# Substitutions in an antibody Fv directed at a DUF4248 protein

The target is a DUF4248 domain-containing protein from Bacteroidota: MLQDEEAYKVKAYYKYELAKMYNVCTKTFSTWIHMYIGELQQFGYTRHTKLLRPEIVRFLFERLGEP

The starting binder is an antibody Fv: VH: QVQLVQSGAEVKKPGSSVKVSCKASGGTFNNGRVSWVRQAPGQGLEWMGWIIVVVGFTNYAQKFQGRVIITADESSNTAYMELNSLKSEDTAVYYCAKAVPDYDSSYGGYFTEFLAIWGQGTMVTVSS VL: DIVLTQTPLSLPVSLGDQASISCRSSQSLLLSGGITYLHWYLQKPGQSPKLLIYKVSNRFSGVPDRFSGSGSGTDFTLKISRVEAEDLGVYFCSQRGYGARTTFGAGTKLELK

The predicted pose of the binder on its target:
Amino acid sequence: MLQDEEAYKVKAYYKYELAKMYNVCTKTFSTWIHMYIGELQQFGYTRHTKLLRPEIVRFLFERLGEP
Amino acid sequence: QVQLVQSGAEVKKPGSSVKVSCKASGGTFNNGRVSWVRQAPGQGLEWMGWIIVVVGFTNYAQKFQGRVIITADESSNTAYMELNSLKSEDTAVYYCAKAVPDYDSSYGGYFTEFLAIWGQGTMVTVSS
Amino acid sequence: DIVLTQTPLSLPVSLGDQASISCRSSQSLLLSGGITYLHWYLQKPGQSPKLLIYKVSNRFSGVPDRFSGSGSGTDFTLKISRVEAEDLGVYFCSQRGYGARTTFGAGTKLELK
């Protein structure tokens, strides 16, 4: 749904929503972003974080590219 | 500014494979995607696929699915495009291109990328 | 896939002329938020493509202001107010679709009469 109809706005997303945007399952997406765990922790991320704040989303878009 | 330098021209026989390299210098290789676009002599541009460099995730145009393999090596800042089972119709200049992000931070703006940085092209000639 | 149709395929001009190139898409490129990912490239002879215009009307860095883009929905136009010798070459429109899949128009060759 998000992939088909919207431009990718930098806003808060649940991790599972970003996973859908990249067309991967949430487990795969978590593996991808945990490559940056050191930087993510500076934004307050933990492995239990489900809702990703806009600053984390922008960081991830810059690293992974647009979904 | 990132620069993309591609491997040299190749002459190949039908049925063989080619692997074109694309080395990045002067910037960040690991961010975003590298895309591959080809152009047959006197023809337009044809998108082949991309790779999300840091995770190795790929997407291929349907026409090339099953024949193209796009990879990246972070340690050497190099992306590769391999095209198998070559035919004379595959004679073309092959370009790599790197996406440049476009983002407006006001009101949490939109993020996208466009192909602003292109390699010099690699001529691949397929003939017997 | 979305098809981009460019007209004309060949555009003979004299230096100093105004030039206008059309790109028509098979379906609307308008996304929510009013965003359209329609871009224009110039490929000079023997060179790789160069980005000119992104998101319909935005000039890329270093592109002269004689280049302008306009349009919406399915119909898009690139204009050159006064053609210079360095503007000769093939112009491509492109669009970014679902899954960051790109398609290109067939190109418009801008050439001297």

Binder residues carry H: or L: for the heavy or light chain, target residues have no prefix, and numbering is sequential along each chain. The site includes the target's N-terminal loop through V10, a helical surface bearing Y22, W32 and Y36, and the C-terminal stretch from R58 to P67. All structures and outcomes here are computed predictions, untested by experiment. The starting design serves as the first lead.

## Round 1: H:G32R and H:G109S

Both glycines form backbone-to-backbone hydrogen bonds, H:G32 with R63 and H:G109 with V10. Applied to this binder, the substitutions are predicted to be highly detrimental to binding and are dropped. The variant cannot be placed reliably on the target. A new side chain may obstruct a close backbone approach, though either substitution could be responsible.

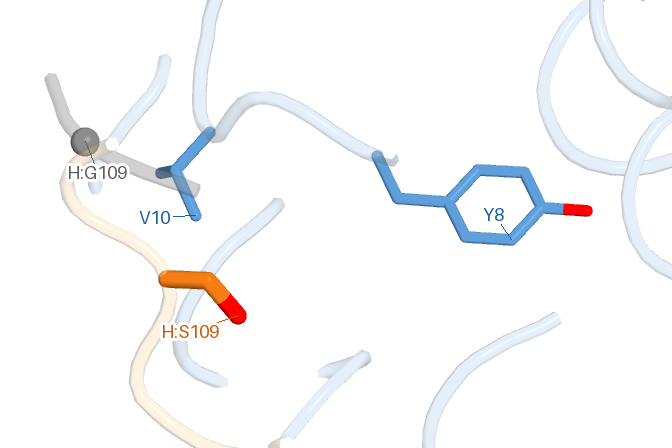
H:G109S is overlaid on the earlier pose near Y8 and V10, with the old residue gray, the new one orange and target residues blue. Throughout, dashed lines are the polar contacts of just the one model drawn; the text follows the consensus of the predictions, so the two can differ.

## Round 2: H:G32L, H:V54M, H:G108Y and L:R96Y

H:G32 bonds to R63, H:V54 rests against Y36, H:G108 grazes K9 and V10, and L:R96 forms a salt bridge with E66. Next to the current lead, this variant is predicted to bind far worse and is discarded. No dependable pose emerges. Losing the glycine at H:32 or the charge facing E66 could each be costly.

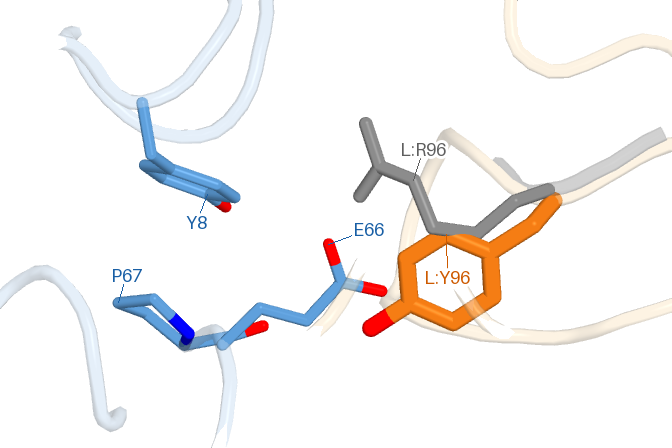
L:R96Y is overlaid on the earlier pose near Y8, E66 and P67.

## Round 3: H:G32M and L:Y98F

H:G32 pairs with the R63 backbone, while L:Y98 lies against Q3 and D4. Computationally, the variant binds very unfavorably compared with the current lead, which stays. Its placement is again uncertain. Since L:Y98F removes only a hydroxyl, suspicion falls on replacing H:G32, the feature these variants share.

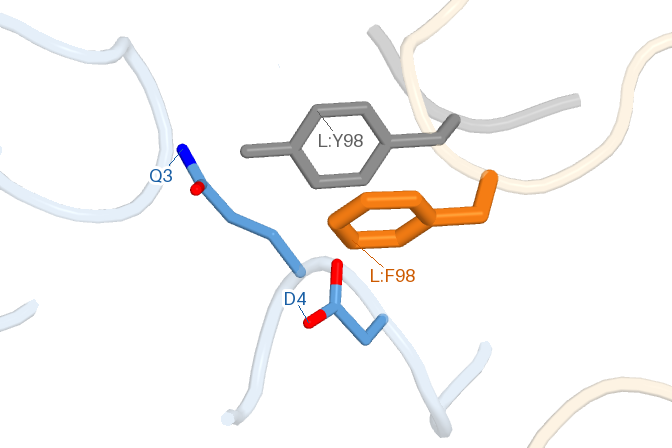
L:Y98F is overlaid on the earlier pose beside Q3 and D4.

## Round 4: L:Y37R

L:Y37, in CDR-L1, contacts A7. With arginine here, predicted binding improves, and the variant becomes the current lead. L:R37 hydrogen-bonds to the E6 backbone and lies against E66, forming a salt bridge. Elsewhere, L:S32 and L:R96 gain bonds to the A7 and E66 backbones respectively, while H:T112 loses its bond to E66. The long cationic side chain probably suits this acidic patch because it reaches both ends of the target chain.

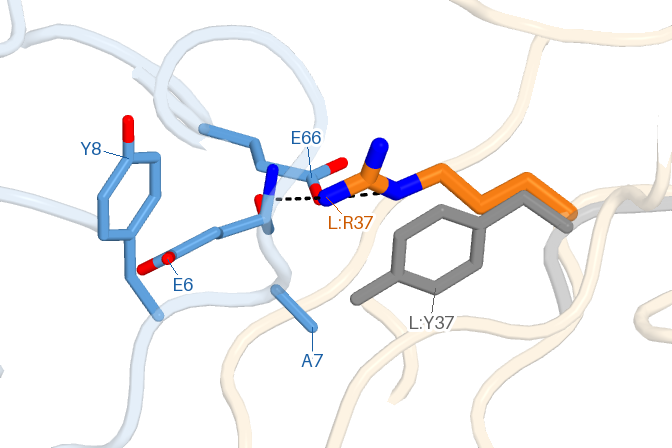
L:Y37R is shown with E6, A7, Y8 and E66.

## Round 5: H:R33Q, H:V54P, H:V55P and L:Y98S

H:R33 bonds to the E66 backbone, and H:V54, H:V55 and L:Y98 touch Y36, W32 and D4 respectively. Together, these substitutions are predicted to be very harmful to binding and are not kept. H:Q33 preserves its bond and H:P55 meets M35, but the pose shifts and the backbone pairings with R63 and V10 disappear. Consecutive prolines may distort CDR-H2.

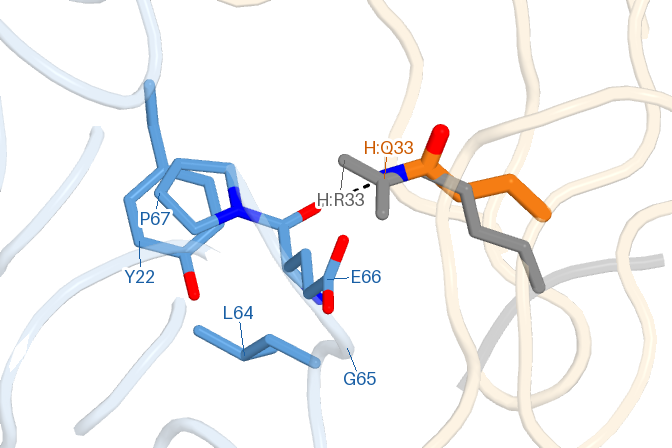
H:R33Q is shown with Y22, L64, G65, E66 and P67.

## Round 6: H:E113D

H:E113 lies against G65 and E66 and makes backbone-mediated hydrogen bonds with E66, despite their like charges. Beside the current lead, the aspartate variant is expected to bind far worse and is rejected. The pose moves, and those contacts vanish along with the H:G109 bond to V10. One methylene shorter, aspartate apparently keeps the repulsion without the compensating interactions.

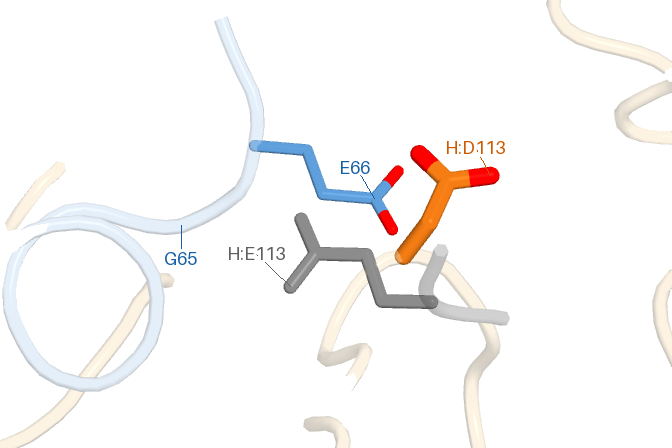
H:E113D is shown beside G65 and E66.

## Round 7: L:S32P

L:S32 hydrogen-bonds to the A7 backbone. In the model, binding with proline compares very unfavorably with the current lead, so serine stays. L:P32 touches D4 instead, and neighboring L:L31 trades E5 and A7 for Y8. Proline cannot donate a hydrogen bond and may also reshape CDR-L1.

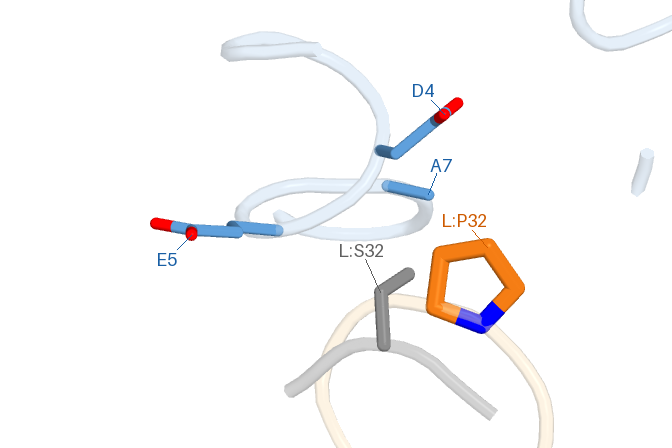
L:S32P is shown near D4, E5 and A7, with the old binder overlaid on the new pose.

## Round 8: H:F57Y and H:F111E

H:F57 contacts V24 and W32. H:F111 pairs with the Y8 backbone and nestles among V10, F61, E62 and E66. With both replaced, predicted binding worsens sharply, and the lead is unchanged. The complex cannot be modelled with confidence. The likelier culprit is glutamate, which replaces an aromatic ring with negative charge beside two acidic residues.

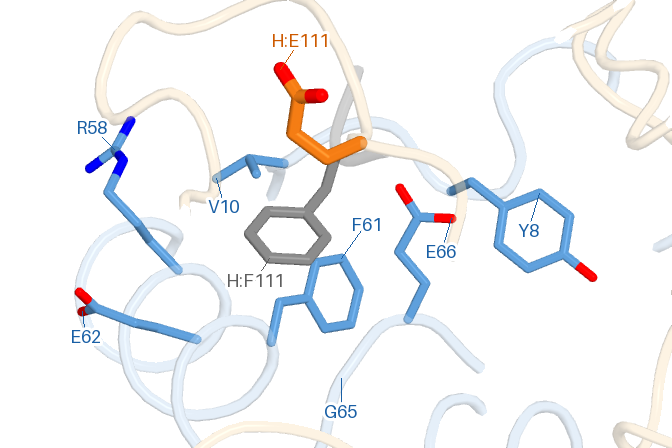
H:F111E is shown with Y8, V10, F61, E62 and E66.

## Round 9: H:N31T and H:E113D

H:N31 touches R63, and H:E113 engages G65 and E66. Applied to the current lead, this pair is predicted to be strongly detrimental and is dropped. H:T31 still touches R63, whereas H:D113 again loses the hydrogen bonds while remaining near the charge of E66. Round 6 suggests that aspartate is enough to explain the result.

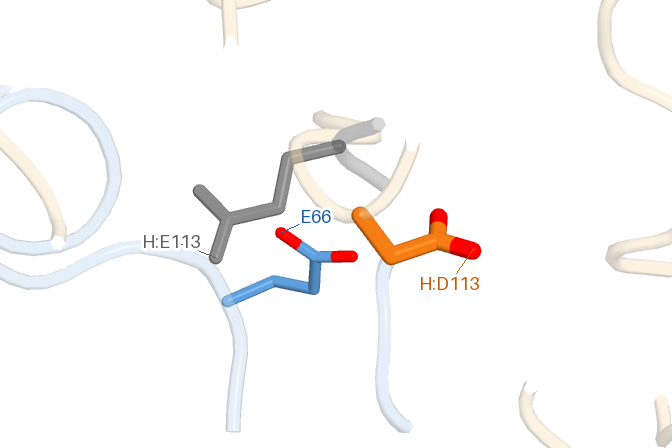
H:E113D is shown beside E66, with the old binder overlaid on the new pose.

## Round 10: H:G32L, H:I52M, L:L31R and L:I35A

H:G32 bonds to R63, H:I52 touches W32 and L64, L:L31 touches E5 and A7, and L:I35 also meets A7. Relative to the current lead, the variant is predicted to bind far worse and is set aside. It has no trustworthy pose. This again fits a need for glycine at H:32, although disturbed packing around A7 may contribute.

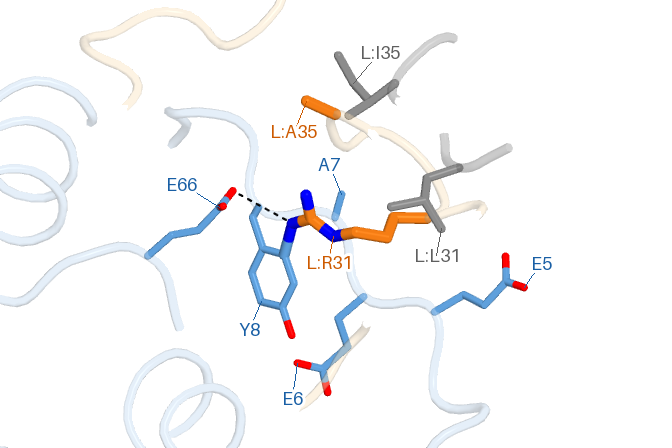
L:L31R and L:I35A are shown with E5, E6, A7, Y8 and E66.

## Round 11: H:R33K and H:Y110R

H:R33 bonds to the E66 backbone, and H:Y110 lies along A7, Y8 and K9. Computed binding compares unfavorably with the current lead, which is retained. H:K33 keeps its bond, and H:R110 adds bonds to the E5 and A7 backbones. However, L:L31 loses those same two residues and H:E113 loses a bond to E66, perhaps outweighing the gains.

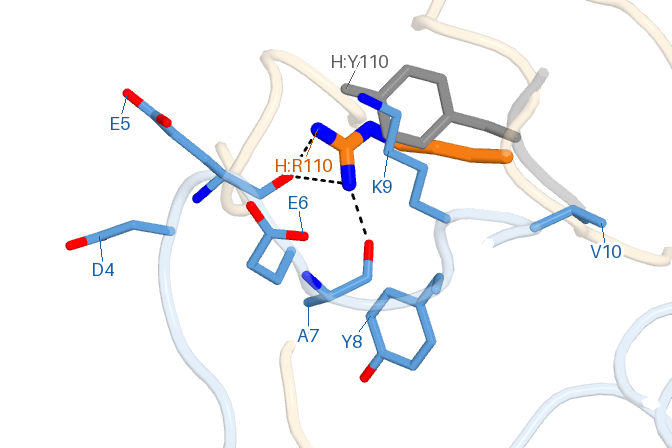
H:Y110R is shown along the target segment from D4 to V10.

## Round 12: H:F57Y, H:G109F, H:F111W and L:S32F

H:F57 touches V24 and W32, while H:G109, H:F111 and L:S32 bond to the backbones of V10, Y8 and A7 respectively. With these substitutions, modelled binding worsens, and none is kept. The new heavy-chain residues preserve most contacts, including both backbone pairings. L:F32 finds no stable partner, and L:L31 and L:R37 lose contacts with the N-terminal loop, so a loosened CDR-L1 is a plausible cause.

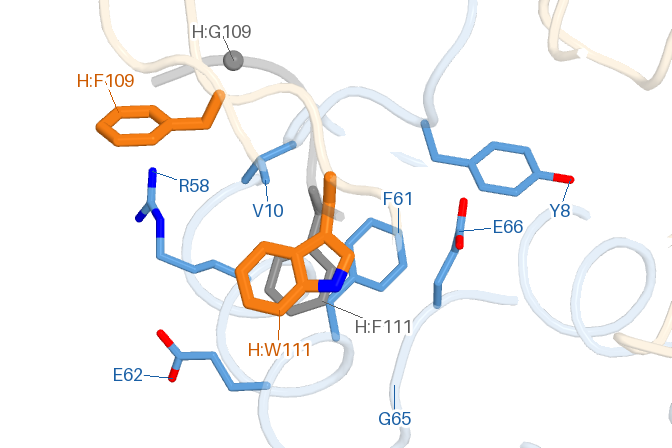
H:F111W and H:G109F are shown with Y8, V10, F61, E62 and E66.

## Round 13: H:F57L and L:G99L

H:F57 rests against V24 and W32, while L:G99 has no lasting target contact. In this binder, the pair is predicted to be beneficial for binding, and both join L:Y37R in the current lead. H:L57 keeps the same partners, and L:L99 reaches Y22 and N23. Nearby, H:V55 gains L64 as H:V54 loses Y36. The added packing from L:L99 may explain the gain, but neither substitution is tested alone.

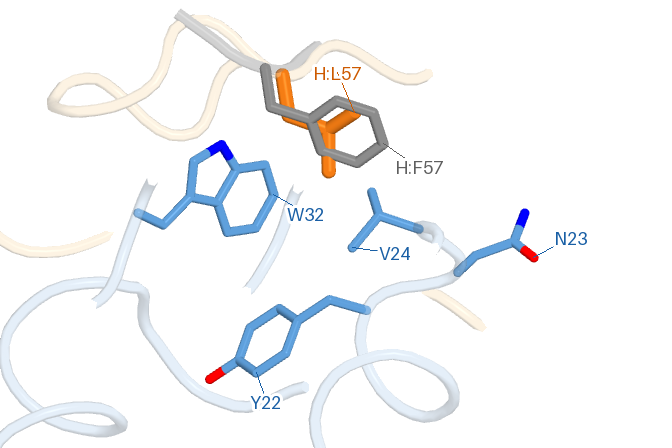
H:F57L is shown with Y22, N23, V24 and W32.

## Round 14: H:N31R, H:V54T, H:G108S and H:Y110F

H:N31 contacts R63, and H:Y110 spans A7 to K9. H:V54 only brushes M35, Y36, R63 and L64, as H:G108 does K9. Next to the current lead, the variant is expected to bind worse and is discarded. H:T54 gains a hydrogen bond to Y36, but H:F110 loses A7, H:S108 makes no persistent contact, and H:R31 puts positive charge beside R63. Repulsion and reduced packing may outweigh the new bond.

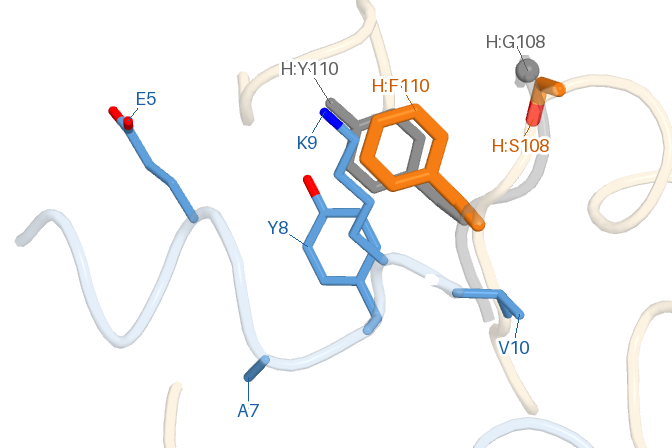
H:Y110F and H:G108S are shown with E5, A7, Y8, K9 and V10.

## Round 15: H:F111H and L:R37N

H:F111 bonds to Y8 and sits among V10, F61, E62 and E66, while L:R37 links E6 and E66. Computationally, this variant binds much less favorably than the current lead, which stands. H:H111 merely skims Y8 and E66, and L:N37 has no consistent partner. Both replacements seem too small or polar to reproduce the old contacts, though their effects cannot be separated.

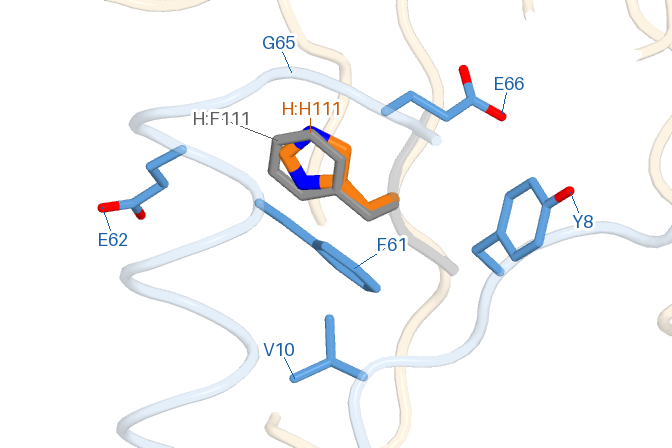
H:F111H is shown with Y8, V10, F61, E62, G65 and E66.

## Round 16: H:N31T, H:V53P, H:Y107P and L:Y98R

H:N31 touches R63 and L:Y98 touches D4, while H:V53 and H:Y107 have no sustained target contact. With this set, predicted binding improves, and all four are carried forward. H:T31 retains R63, and L:R98 lies against E6 and hydrogen-bonds to it through its own backbone. Arginine plausibly suits this acidic loop. Neither proline engages the target, so contacts do not explain any part they play, and no single substitution can be credited.

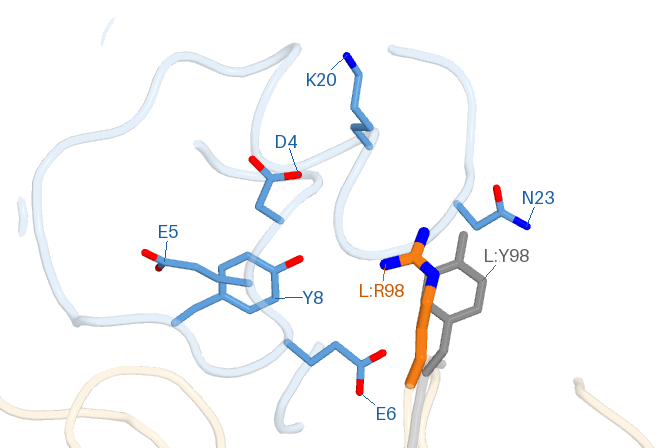
L:Y98R is shown with D4, E5, E6, Y8, K20 and N23.

## The resulting design

The best design comes from round 16 and is predicted to bind far better than the start. It carries H:N31T, H:V53P, H:F57L, H:Y107P, L:Y37R, L:Y98R and L:G99L.

Its sequence is: VH: QVQLVQSGAEVKKPGSSVKVSCKASGGTFNTGRVSWVRQAPGQGLEWMGWIIPVVGLTNYAQKFQGRVIITADESSNTAYMELNSLKSEDTAVYYCAKAVPDYDSSPGGYFTEFLAIWGQGTMVTVSS VL: DIVLTQTPLSLPVSLGDQASISCRSSQSLLLSGGITRLHWYLQKPGQSPKLLIYKVSNRFSGVPDRFSGSGSGTDFTLKISRVEAEDLGVYFCSQRGRLARTTFGAGTKLELK

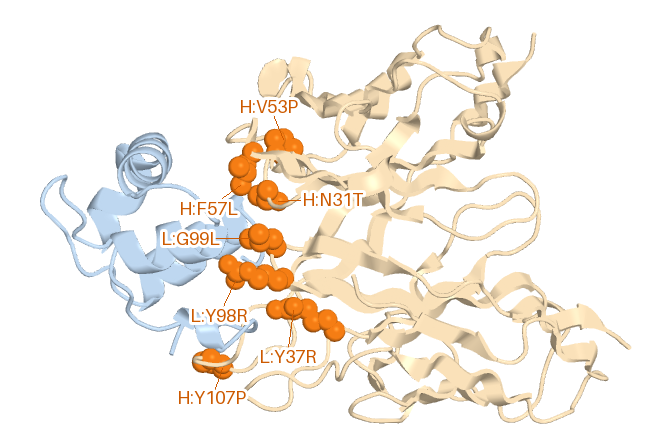
The final complex shows the target in pale blue and the binder in pale orange, with side chains that differ from the start as orange spheres.

## What this target wants from a binder

The predictions favor light-chain arginines around E66 and E6. L:R37 and L:R96 form salt bridges with E66, and L:R98 meets E6. Of the retained substitutions, only L:Y37R shows its benefit in isolation.

They also favor preserving hydrogen bonds to the target's backbone: H:G32 with R63, H:G109 with V10, H:F111 with Y8, L:S32 with A7, and H:R33 and H:E113 with E66. Around these bonds, the preferred design places aromatic rings at H:110 and H:111. Aliphatic side chains at H:52, H:55 and H:57 cover W32 and L64, those at L:31 and L:35 cover A7, and leucine at L:99 reaches N23.

The clearest things to avoid are shortening H:E113 to aspartate and putting proline at L:32. Combined substitutions also argue, less directly, against bulky residues at H:32, charged or polar replacements for H:F111, paired prolines at H:54 and H:55, and positive charge beside R63.